# Designing a minibinder against a tetratricopeptide repeat domain

The target is a tetratricopeptide repeat-containing domain from Mesangiospermae.

Target sequence: MSEPEFSVKRTQHLGSLFFSGLLNEAKGLHKEALRAFRRAYGVEPTYVPSLVSIANVLRQQGMNNLSMPVVESYLTEALRLDGRNHSTWYNIGLLYKEKAKGGEASASIEAVECFEAATVLKESAPVEPFR

Starting minibinder, 72 residues: TLAEIARAMEEAEDSFPPMSREQLYVLMDAAQKLARMIREASNDDDDDEEEEEEARAGAEEFMKLIEEFENQ

Co-folded model of the target and the binder:
Amino acid sequence: MSEPEFSVKRTQHLGSLFFSGLLNEAKGLHKEALRAFRRAYGVEPTYVPSLVSIANVLRQQGMNNLSMPVVESYLTEALRLDGRNHSTWYNIGLLYKEKAKGGEASASIEAVECFEAATVLKESAPVEPFR
Amino acid sequence: TLAEIARAMEEAEDSFPPMSREQLYVLMDAAQKLARMIREASNDDDDDEEEEEEARAGAEEFMKLIEEFENQ
């Protein structure tokens, strides 16, 4: 059993696209950020940060009952790819928090559980000296 | 200022070096934290010099990582 190795050039291209998404997001250019993150996802569908960033940008644009399933779909796939990524769990918590505001009272419990999971996973990760 | 830091990041966008998947995760994690700091500092009613200094330090660390990966 083997997994394909990613080429350095493919990883460089992925990095450029994802970084472009981050820049556009920081500038508040949500459509441009989403476009870049989606392109990064297209280059490497298993790069979990792209999925989480797509969901986060969509959430920032304002969620409603029509857009929440789309956000949930991206985060569910991110969780399937890497169930121990604290950022994924944190963003799922935010999604449940928004669902609770929209009238799904039971979602408050799930939001708390997701935030707790994110905290545990973050505490088990190495701490960068810069942070 | 924060706008100058953001422009420096824009200039780095097209200058990414070849890097491993592990290096990509490290670099992009630093970039995400930096982007978050910049956005949050820009949205405060009262600009906090401590927040701006943190963002500047993060930008310096991010640029050092790029330089390290270019010179490997």

Every structure and outcome here is a computer prediction focused on the interface, and none is a measurement.

## 1. I38Y

We begin with I38Y, and predicted binding is essentially unchanged. Ile38, in the binder's second helix, has no consistent contact with the target. The longer tyrosine reaches the target's Ala26, but an alanine offers a ring little surface to cover, which may be why the contact adds so little. The starting design remains the parent sequence.

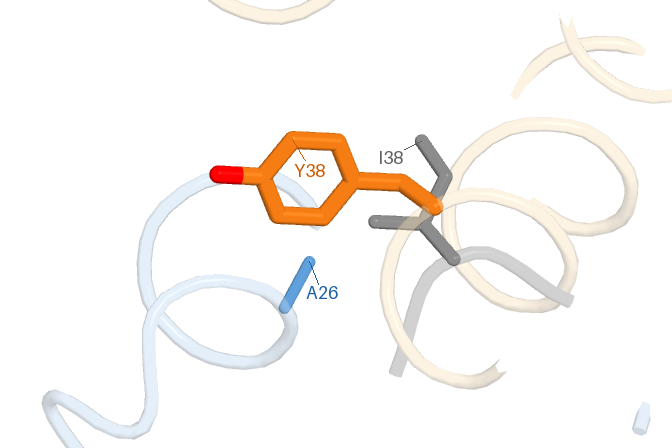
The I38Y swap beside target Ala26, with the old side chain in gray, the new one in orange and the target in blue. These views use one predicted model apiece and draw its polar contacts as dashes; a bond that most other predictions lack is treated as absent in the text.

## 2. E10R

The calculation is also indifferent to E10R. Glu10, in the binder's first helix, rests against target Leu23 and forms a salt bridge with target Lys27. Arginine gives up both contacts and brings a positive charge near that lysine. We might expect a penalty, so its absence suggests that the salt bridge contributes little. The parent sequence stays.

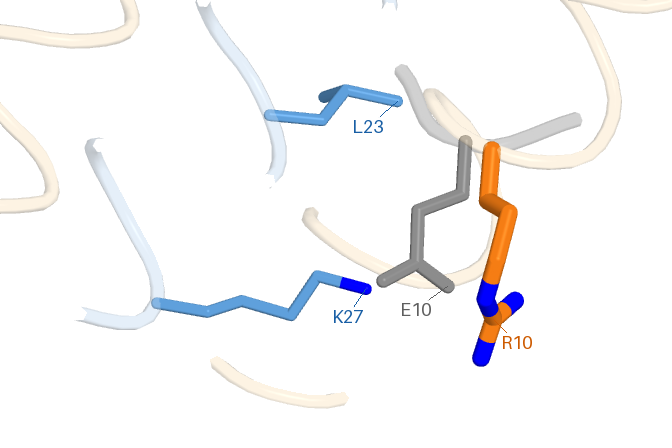
The E10R swap with target Leu23 and Lys27.

## 3. M19H and M28G

Together, M19H and M28G are predicted to bind far more weakly, and we discard them. Binder Met19 sits in a loop and only grazes target Val8, Thr11 and Gln12, whereas Met28, in the second helix, lies against target Phe18 and Phe19. The variant has no reliable placement on the target, so we have no new contacts to read. Glycine removes a flexible, nonpolar side chain well suited to aromatic rings, and it tends to destabilize helices. That makes M28G the likelier cause, although the two swaps are not separated.

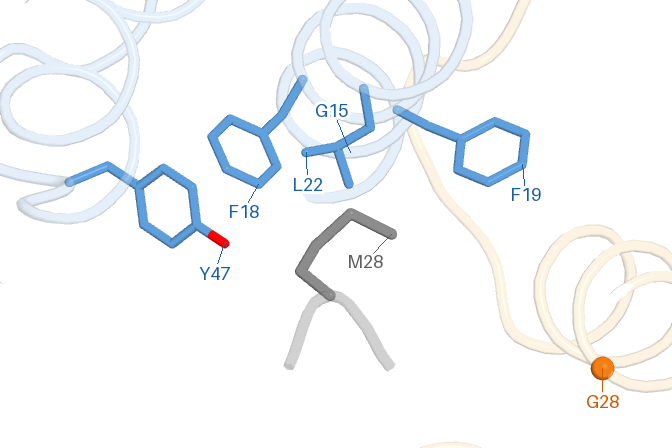
M28G, superimposed on the parent's pose, with target Gly15, Phe18, Phe19, Leu22 and Tyr47.

## 4. E13M and E70L

The pair E13M and E70L is strongly disfavored by the calculation. Glu13, in the binder's first helix, hydrogen-bonds to target Ser20, makes a backbone hydrogen bond with Ser16, and leans on Phe19, Ser20 and Leu23. Glu70, in the binder's third helix, has no lasting target contact. With both replaced, the model cannot settle on a complex. Methionine is a poor partner for a serine hydroxyl, which might matter, but losing the charge at position 70 could also play a part. Neither swap is kept.

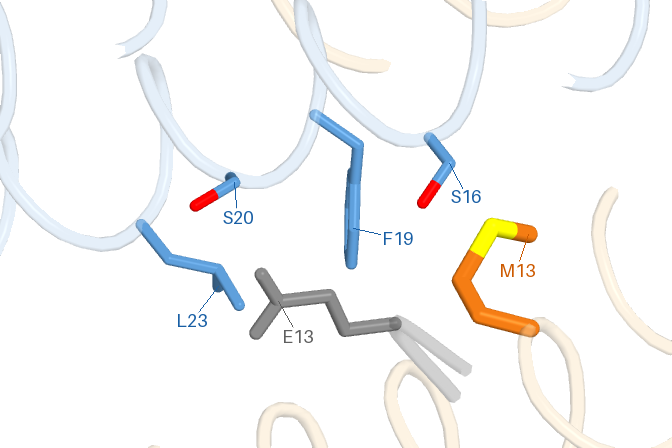
E13M, overlaid on the parent's pose, with target Ser16, Phe19, Ser20 and Leu23.

## 5. E10R and E13R

With E10R and E13R, the binder is predicted to bind much worse, so the parent sequence stands. The glutamates had faced the target's stretch from Ser16 to Lys27, and the double arginine variant finds no dependable position. Here we have a useful control, since E10R alone made little difference. The damage therefore probably comes from E13R, or from reversing both charges on the same helical face near the target's lysine.

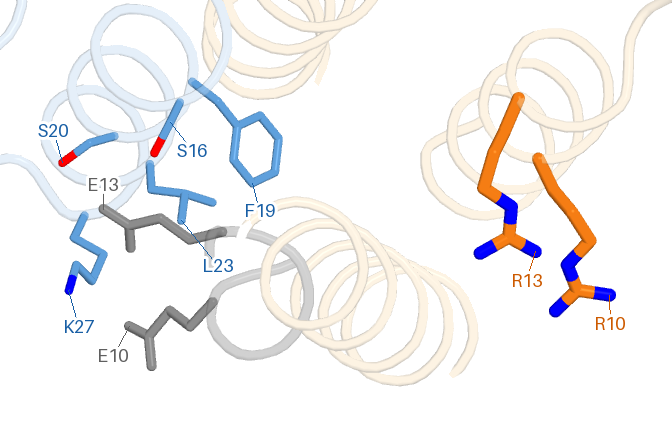
E13R and E10R, placed on the parent's pose, with target Ser16, Phe19, Ser20, Leu23 and Lys27.

## 6. F16N and A35I

Next come F16N and A35I, which are predicted to bind far more weakly. Phe16, at the end of the binder's first helix, covers target Gly15, Ser16 and Phe19 and shares a backbone hydrogen bond with Gln12. Binder Ala35, in the second helix, just brushes target Leu22 and Ala26. The variant's docking is uncertain. A small, polar asparagine could leave the patch around Phe19 poorly covered, while a branched isoleucine could crowd the space at position 35. We cannot tell which matters more, and we drop both.

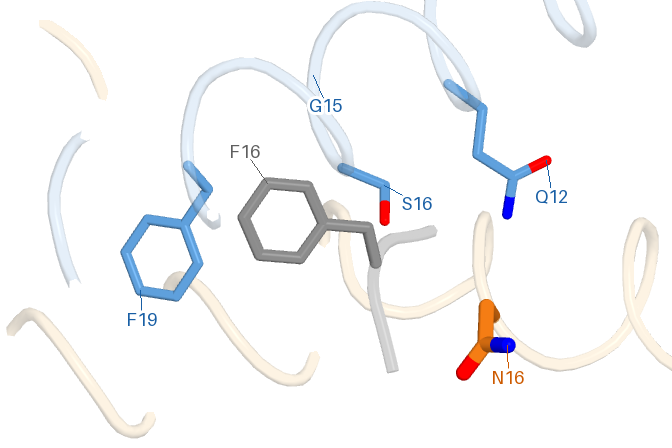
F16N, superimposed on the parent's pose, with target Gln12, Gly15, Ser16 and Phe19.

## 7. E13D and R39M

The calculation heavily disfavors E13D with R39M, and the pair is set aside. Binder Arg39, late in the second helix, makes only glancing contact with target Glu25, Ala26 and Gln60. At binder position 13, aspartate keeps the charge but is shorter than glutamate and less comfortable in a helix. No credible complex emerges. Charge alone may not be enough beside the target's serines, though the methionine remains a possible contributor.

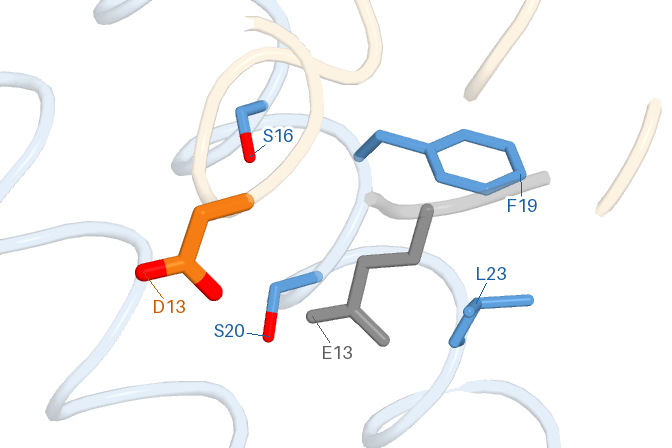
E13D, overlaid on the parent's pose, with target Ser16, Phe19, Ser20 and Leu23.

## 8. E13M and R21E

Combining E13M with R21E gives a variant predicted to bind much worse, again leaving the parent sequence in place. Arg21, at the start of the binder's second helix, skims target Thr11, Glu44, Thr46 and Tyr47. A glutamate there could be repelled by Glu44, but the variant is too uncertainly placed to show it. Notice that every swap of binder Glu13 so far has come with a large loss, whatever its partner. That points to a sensitive position, although it has not been changed alone.

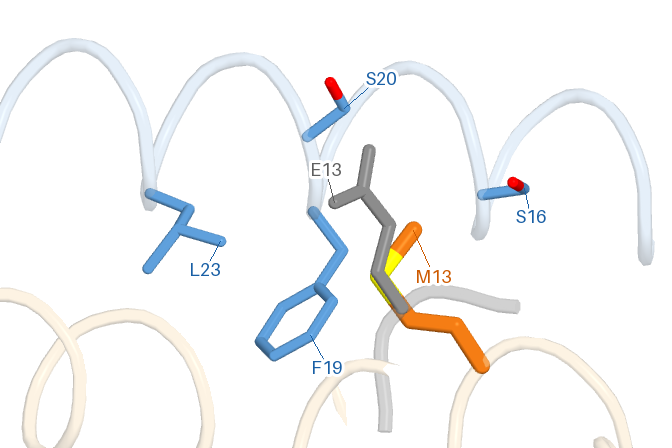
The E13M swap with target Ser16, Phe19, Ser20 and Leu23.

## 9. A6G and E10K

For A6G with E10K, predicted binding is far weaker, and we keep neither. Both positions lie in the binder's first helix: Ala6 lightly touches target Leu23, and Glu10 pairs with target Lys27. The variant yields no trustworthy arrangement. It is tempting to blame the lost salt bridge, but arginine removed that too, with little effect. A glycine loosening the helix is a more plausible explanation, perhaps compounded by the lysine.

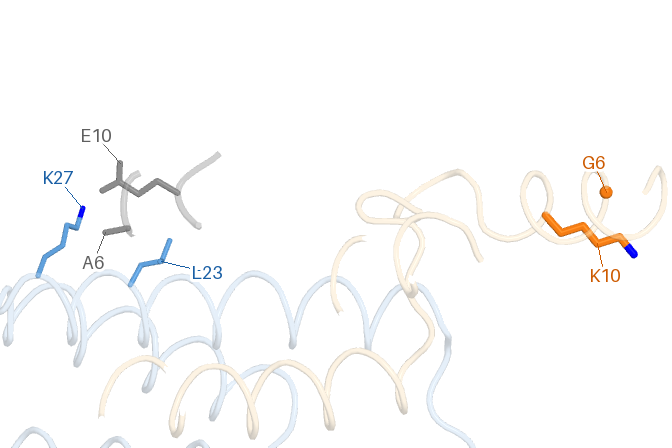
E10K and A6G, placed on the parent's pose, with target Leu23 and Lys27.

## 10. L24E and A35S

The swaps L24E and A35S are strongly disfavored by the calculation and go no further. Leu24, in the binder's second helix, nestles against target Thr11, Leu14 and Tyr47, while binder Ala35 sits at the fringe of target Leu22 and Ala26. Once both become polar, the model cannot dock the binder with confidence. Burying a glutamate against that largely nonpolar patch would be costly and is a reasonable suspect, but the serine may share the blame.

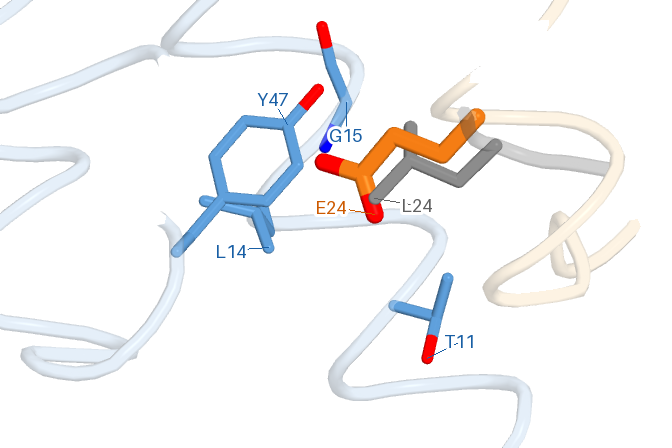
L24E, superimposed on the parent's pose, with target Thr11, Leu14, Gly15 and Tyr47.

## 11. P18N and R39Q

With P18N and R39Q, the binder is predicted to bind far more tightly, and this variant becomes the parent sequence. Pro18, at the end of the binder's first helix, had rested on target Gln12, and the asparagine makes no regular contact. Binder Gln39 goes beyond the arginine's light touch, hydrogen-bonding to the backbone of target Glu25 and packing against Ala26.

The whole binder also shifts. Its Leu2 now meets target Ala26 and Lys27, and its Ala6 settles on Leu23. Meanwhile, binder Glu10 loses its salt bridge, and Glu13 loses its hydrogen bonds to target Ser16 and Ser20, so those bonds are evidently not essential in this pose. Removing a rigid proline may allow a better fit, or the glutamine may secure one. Neither swap can take the credit alone.

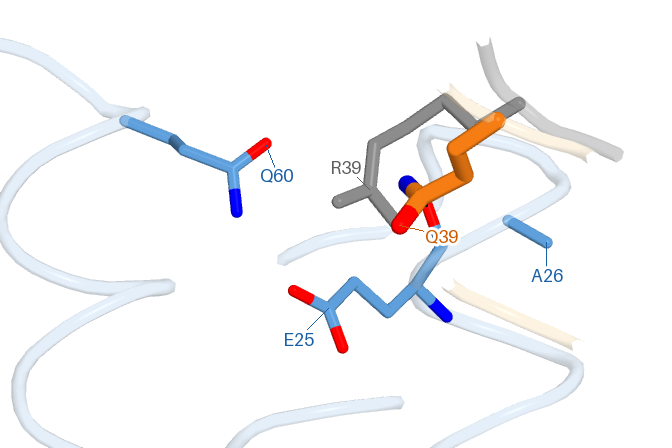
The R39Q swap with target Glu25, Ala26 and Gln60.

## 12. Q39M

Q39M is predicted to bind about as well as the new parent sequence, so we retain glutamine. Methionine gives up the hydrogen bond to the backbone of target Glu25 and simply lies against Glu25 and Ala26. That bond therefore seems dispensable, or replaceable by packing. Methionine's acceptability here also points toward E13D as the trouble in variant 7, though that comparison involved a different pose.

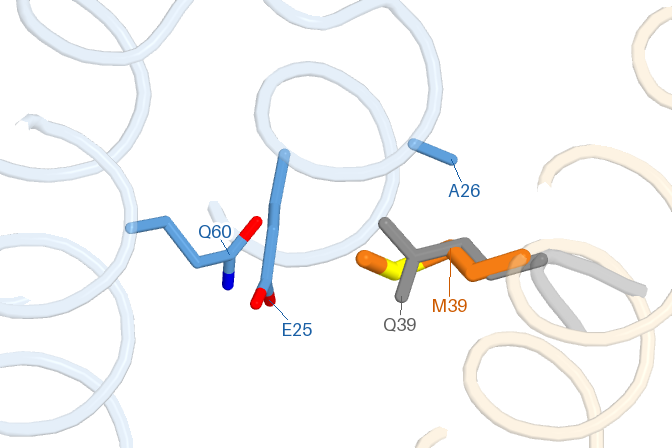
The Q39M swap with target Glu25, Ala26 and Gln60.

## 13. F62R

On its own, F62R is predicted to bind much more weakly, and we reject it. Phe62, in the binder's third helix, packed against target Phe19 in the starting design but now only grazes target Phe130. With arginine, no well-defined complex appears. So slight a contact does not explain so large a loss. The ring may help hold the binder's own helices together, a job for which a charged side chain is poorly suited.

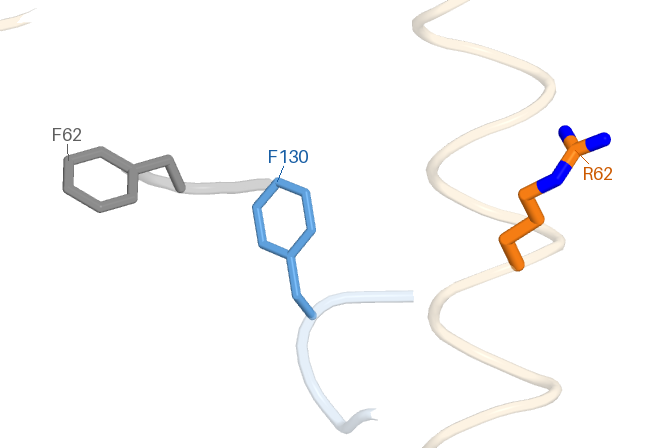
F62R, overlaid on the parent's pose, with target Phe130.

## 14. F16L

The calculation clearly favors F16L, which we carry forward into the parent sequence. Leucine keeps the backbone hydrogen bond with target Gln12 and the packing on Gln12 and Phe19, while trading Gly15 for Ser16.

Other contacts adjust around it. Binder Ile5 gains target Ala26, Met9 gains Leu23, and Glu13 hydrogen-bonds to Ser16. In exchange, binder Ala6 leaves target Leu23, Glu13 leaves Phe19, and Gln32 leaves Leu22. A smaller side chain that is still nonpolar may let the first helix seat better. That reading also fits the loss seen when polar asparagine was tried here alongside A35I.

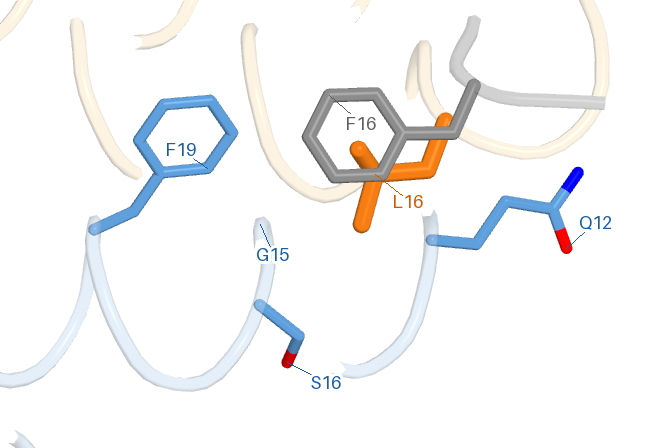
The F16L swap with target Gln12, Gly15, Ser16 and Phe19.

## 15. A31L

A31L is predicted to bind far worse, so the alanine stays. Ala31, in the binder's second helix, sits directly against target Phe19, and the leucine variant has no convincing docked structure. Both residues are nonpolar and both suit helices, so size is the natural explanation. A methyl group probably fills the available space, and a leucine would push the ring away.

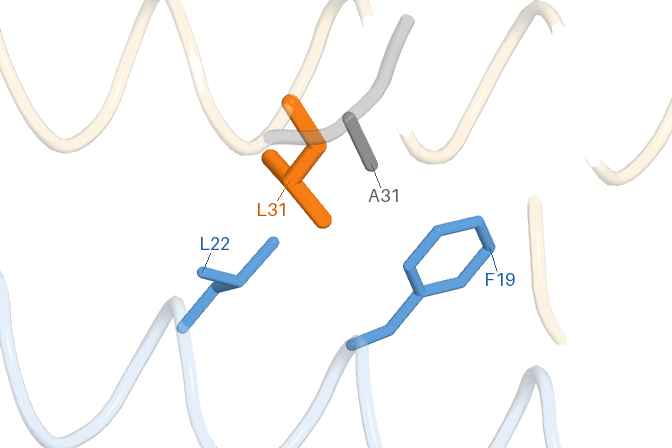
The A31L swap with target Phe19 and Leu22.

## 16. A12Y and M19K

Predicted binding is much weaker with A12Y and M19K, and the parent sequence is unchanged. Binder Ala12, in the first helix, is another small residue against target Phe19. Binder Met19, in the loop, only skirts target Val8 and Gln12. The model cannot place this variant reliably. Tyrosine may overfill the space beside Phe19, as we inferred for leucine at position 31. However, both variants that alter Met19 fare badly, so the loop could matter too.

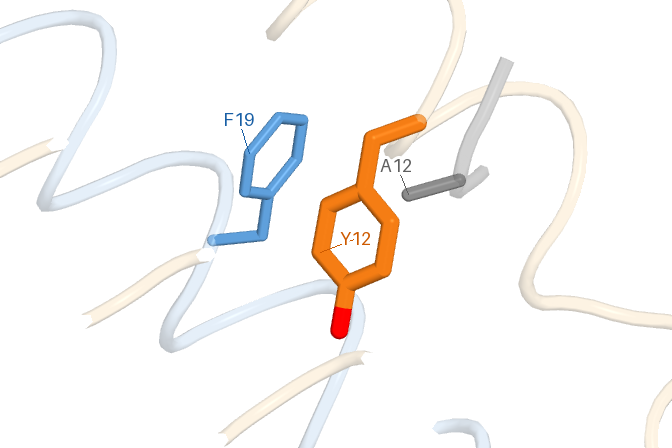
The A12Y swap with target Phe19.

## 17. L27F and M28F

The double swap L27F and M28F is sharply disfavored by the calculation and is not adopted. In the binder's second helix, Leu27 touches target Phe19, and Met28 now spans target Leu14, Gly15, Phe18, Phe19 and Tyr47. With the phenylalanines, the binding arrangement becomes uncertain. Aromatic rings might seem a good match for this surface, but they are bulkier and less adaptable than the side chains they replace. Crowding is plausible, and either swap could be responsible.

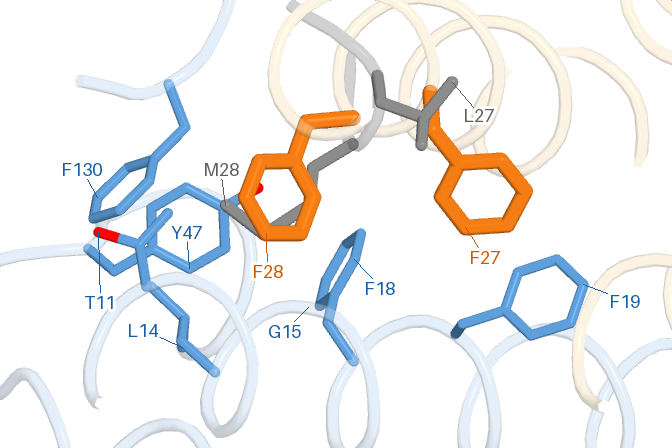
M28F and L27F with target Thr11, Leu14, Gly15, Phe18, Phe19, Tyr47 and Phe130.

## 18. L65R

With L65R, the binder is predicted to bind far more weakly, and we keep the leucine. Leu65, in the binder's third helix, has no persistent target contact, yet the arginine variant cannot be positioned with confidence. The interface contacts offer no explanation. As with Phe62, we may be putting a charge where the binder needs nonpolar packing to support its fold.

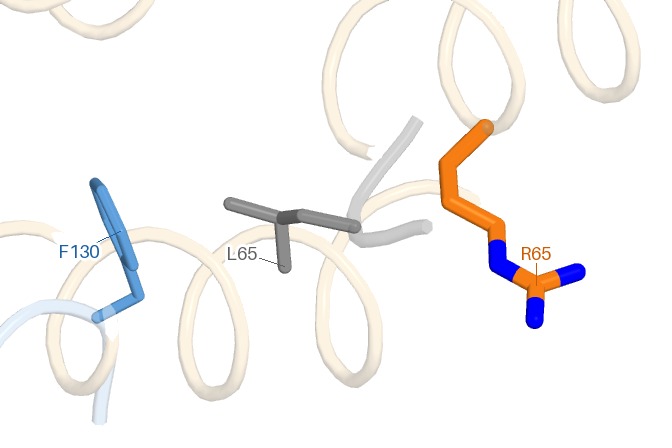
L65R, placed on the parent's pose, with target Phe130.

## What this target wants from a binder

The best design overall is variant 14, which carries F16L, P18N and R39Q. It is predicted to bind far more tightly than the starting design, with a confidently modelled interface.

Final sequence: TLAEIARAMEEAEDSLPNMSREQLYVLMDAAQKLARMIQEASNDDDDDEEEEEEARAGAEEFMKLIEEFENQ

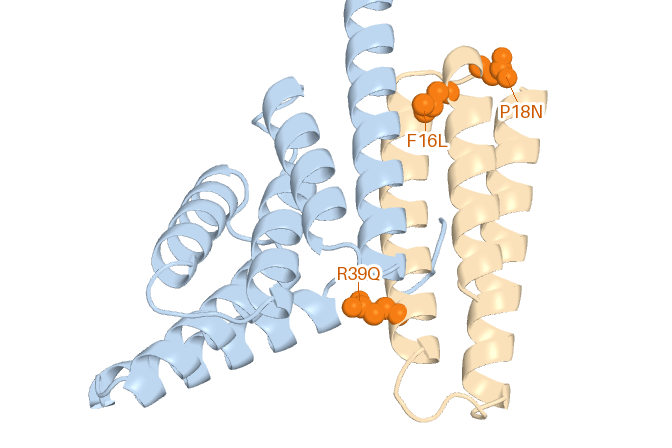
The whole final complex, with the target in pale blue, the binder in pale orange and the side chains that differ from the start as orange spheres.

The predictions favor a close, nonpolar fit around target Phe19, supplied by binder Met9, Ala12, Leu16, Leu27, Met28 and Ala31. They favor alanine at position 31 and probably at 12, leucine over phenylalanine at 16, and, less certainly, a flexible methionine at 28 reaching toward target Leu14, Phe18 and Tyr47.

On one side of this center, binder Arg21 hydrogen-bonds to target Ser7 and Thr11, Leu24 lies on Thr11 and Gln12, and Tyr25 covers Thr11, Leu14 and Tyr47. On the other, binder Leu2 and Ile5 meet target Ala26, and Ala35 meets Leu22. Binder Glu13, hydrogen-bonded to target Ser16, looks worth keeping, though it was only changed in pairs. The predictions favor Asn18 and Gln39 as a pair, accept methionine at 39, and showed little preference in single swaps at 10 and 38.

They disfavor extra bulk against target Phe19 and arginine in place of binder Phe62 or Leu65, which probably support the fold. From paired swaps, they also suggest avoiding glycine in the contacting helices and polar side chains at binder positions 16 and 24.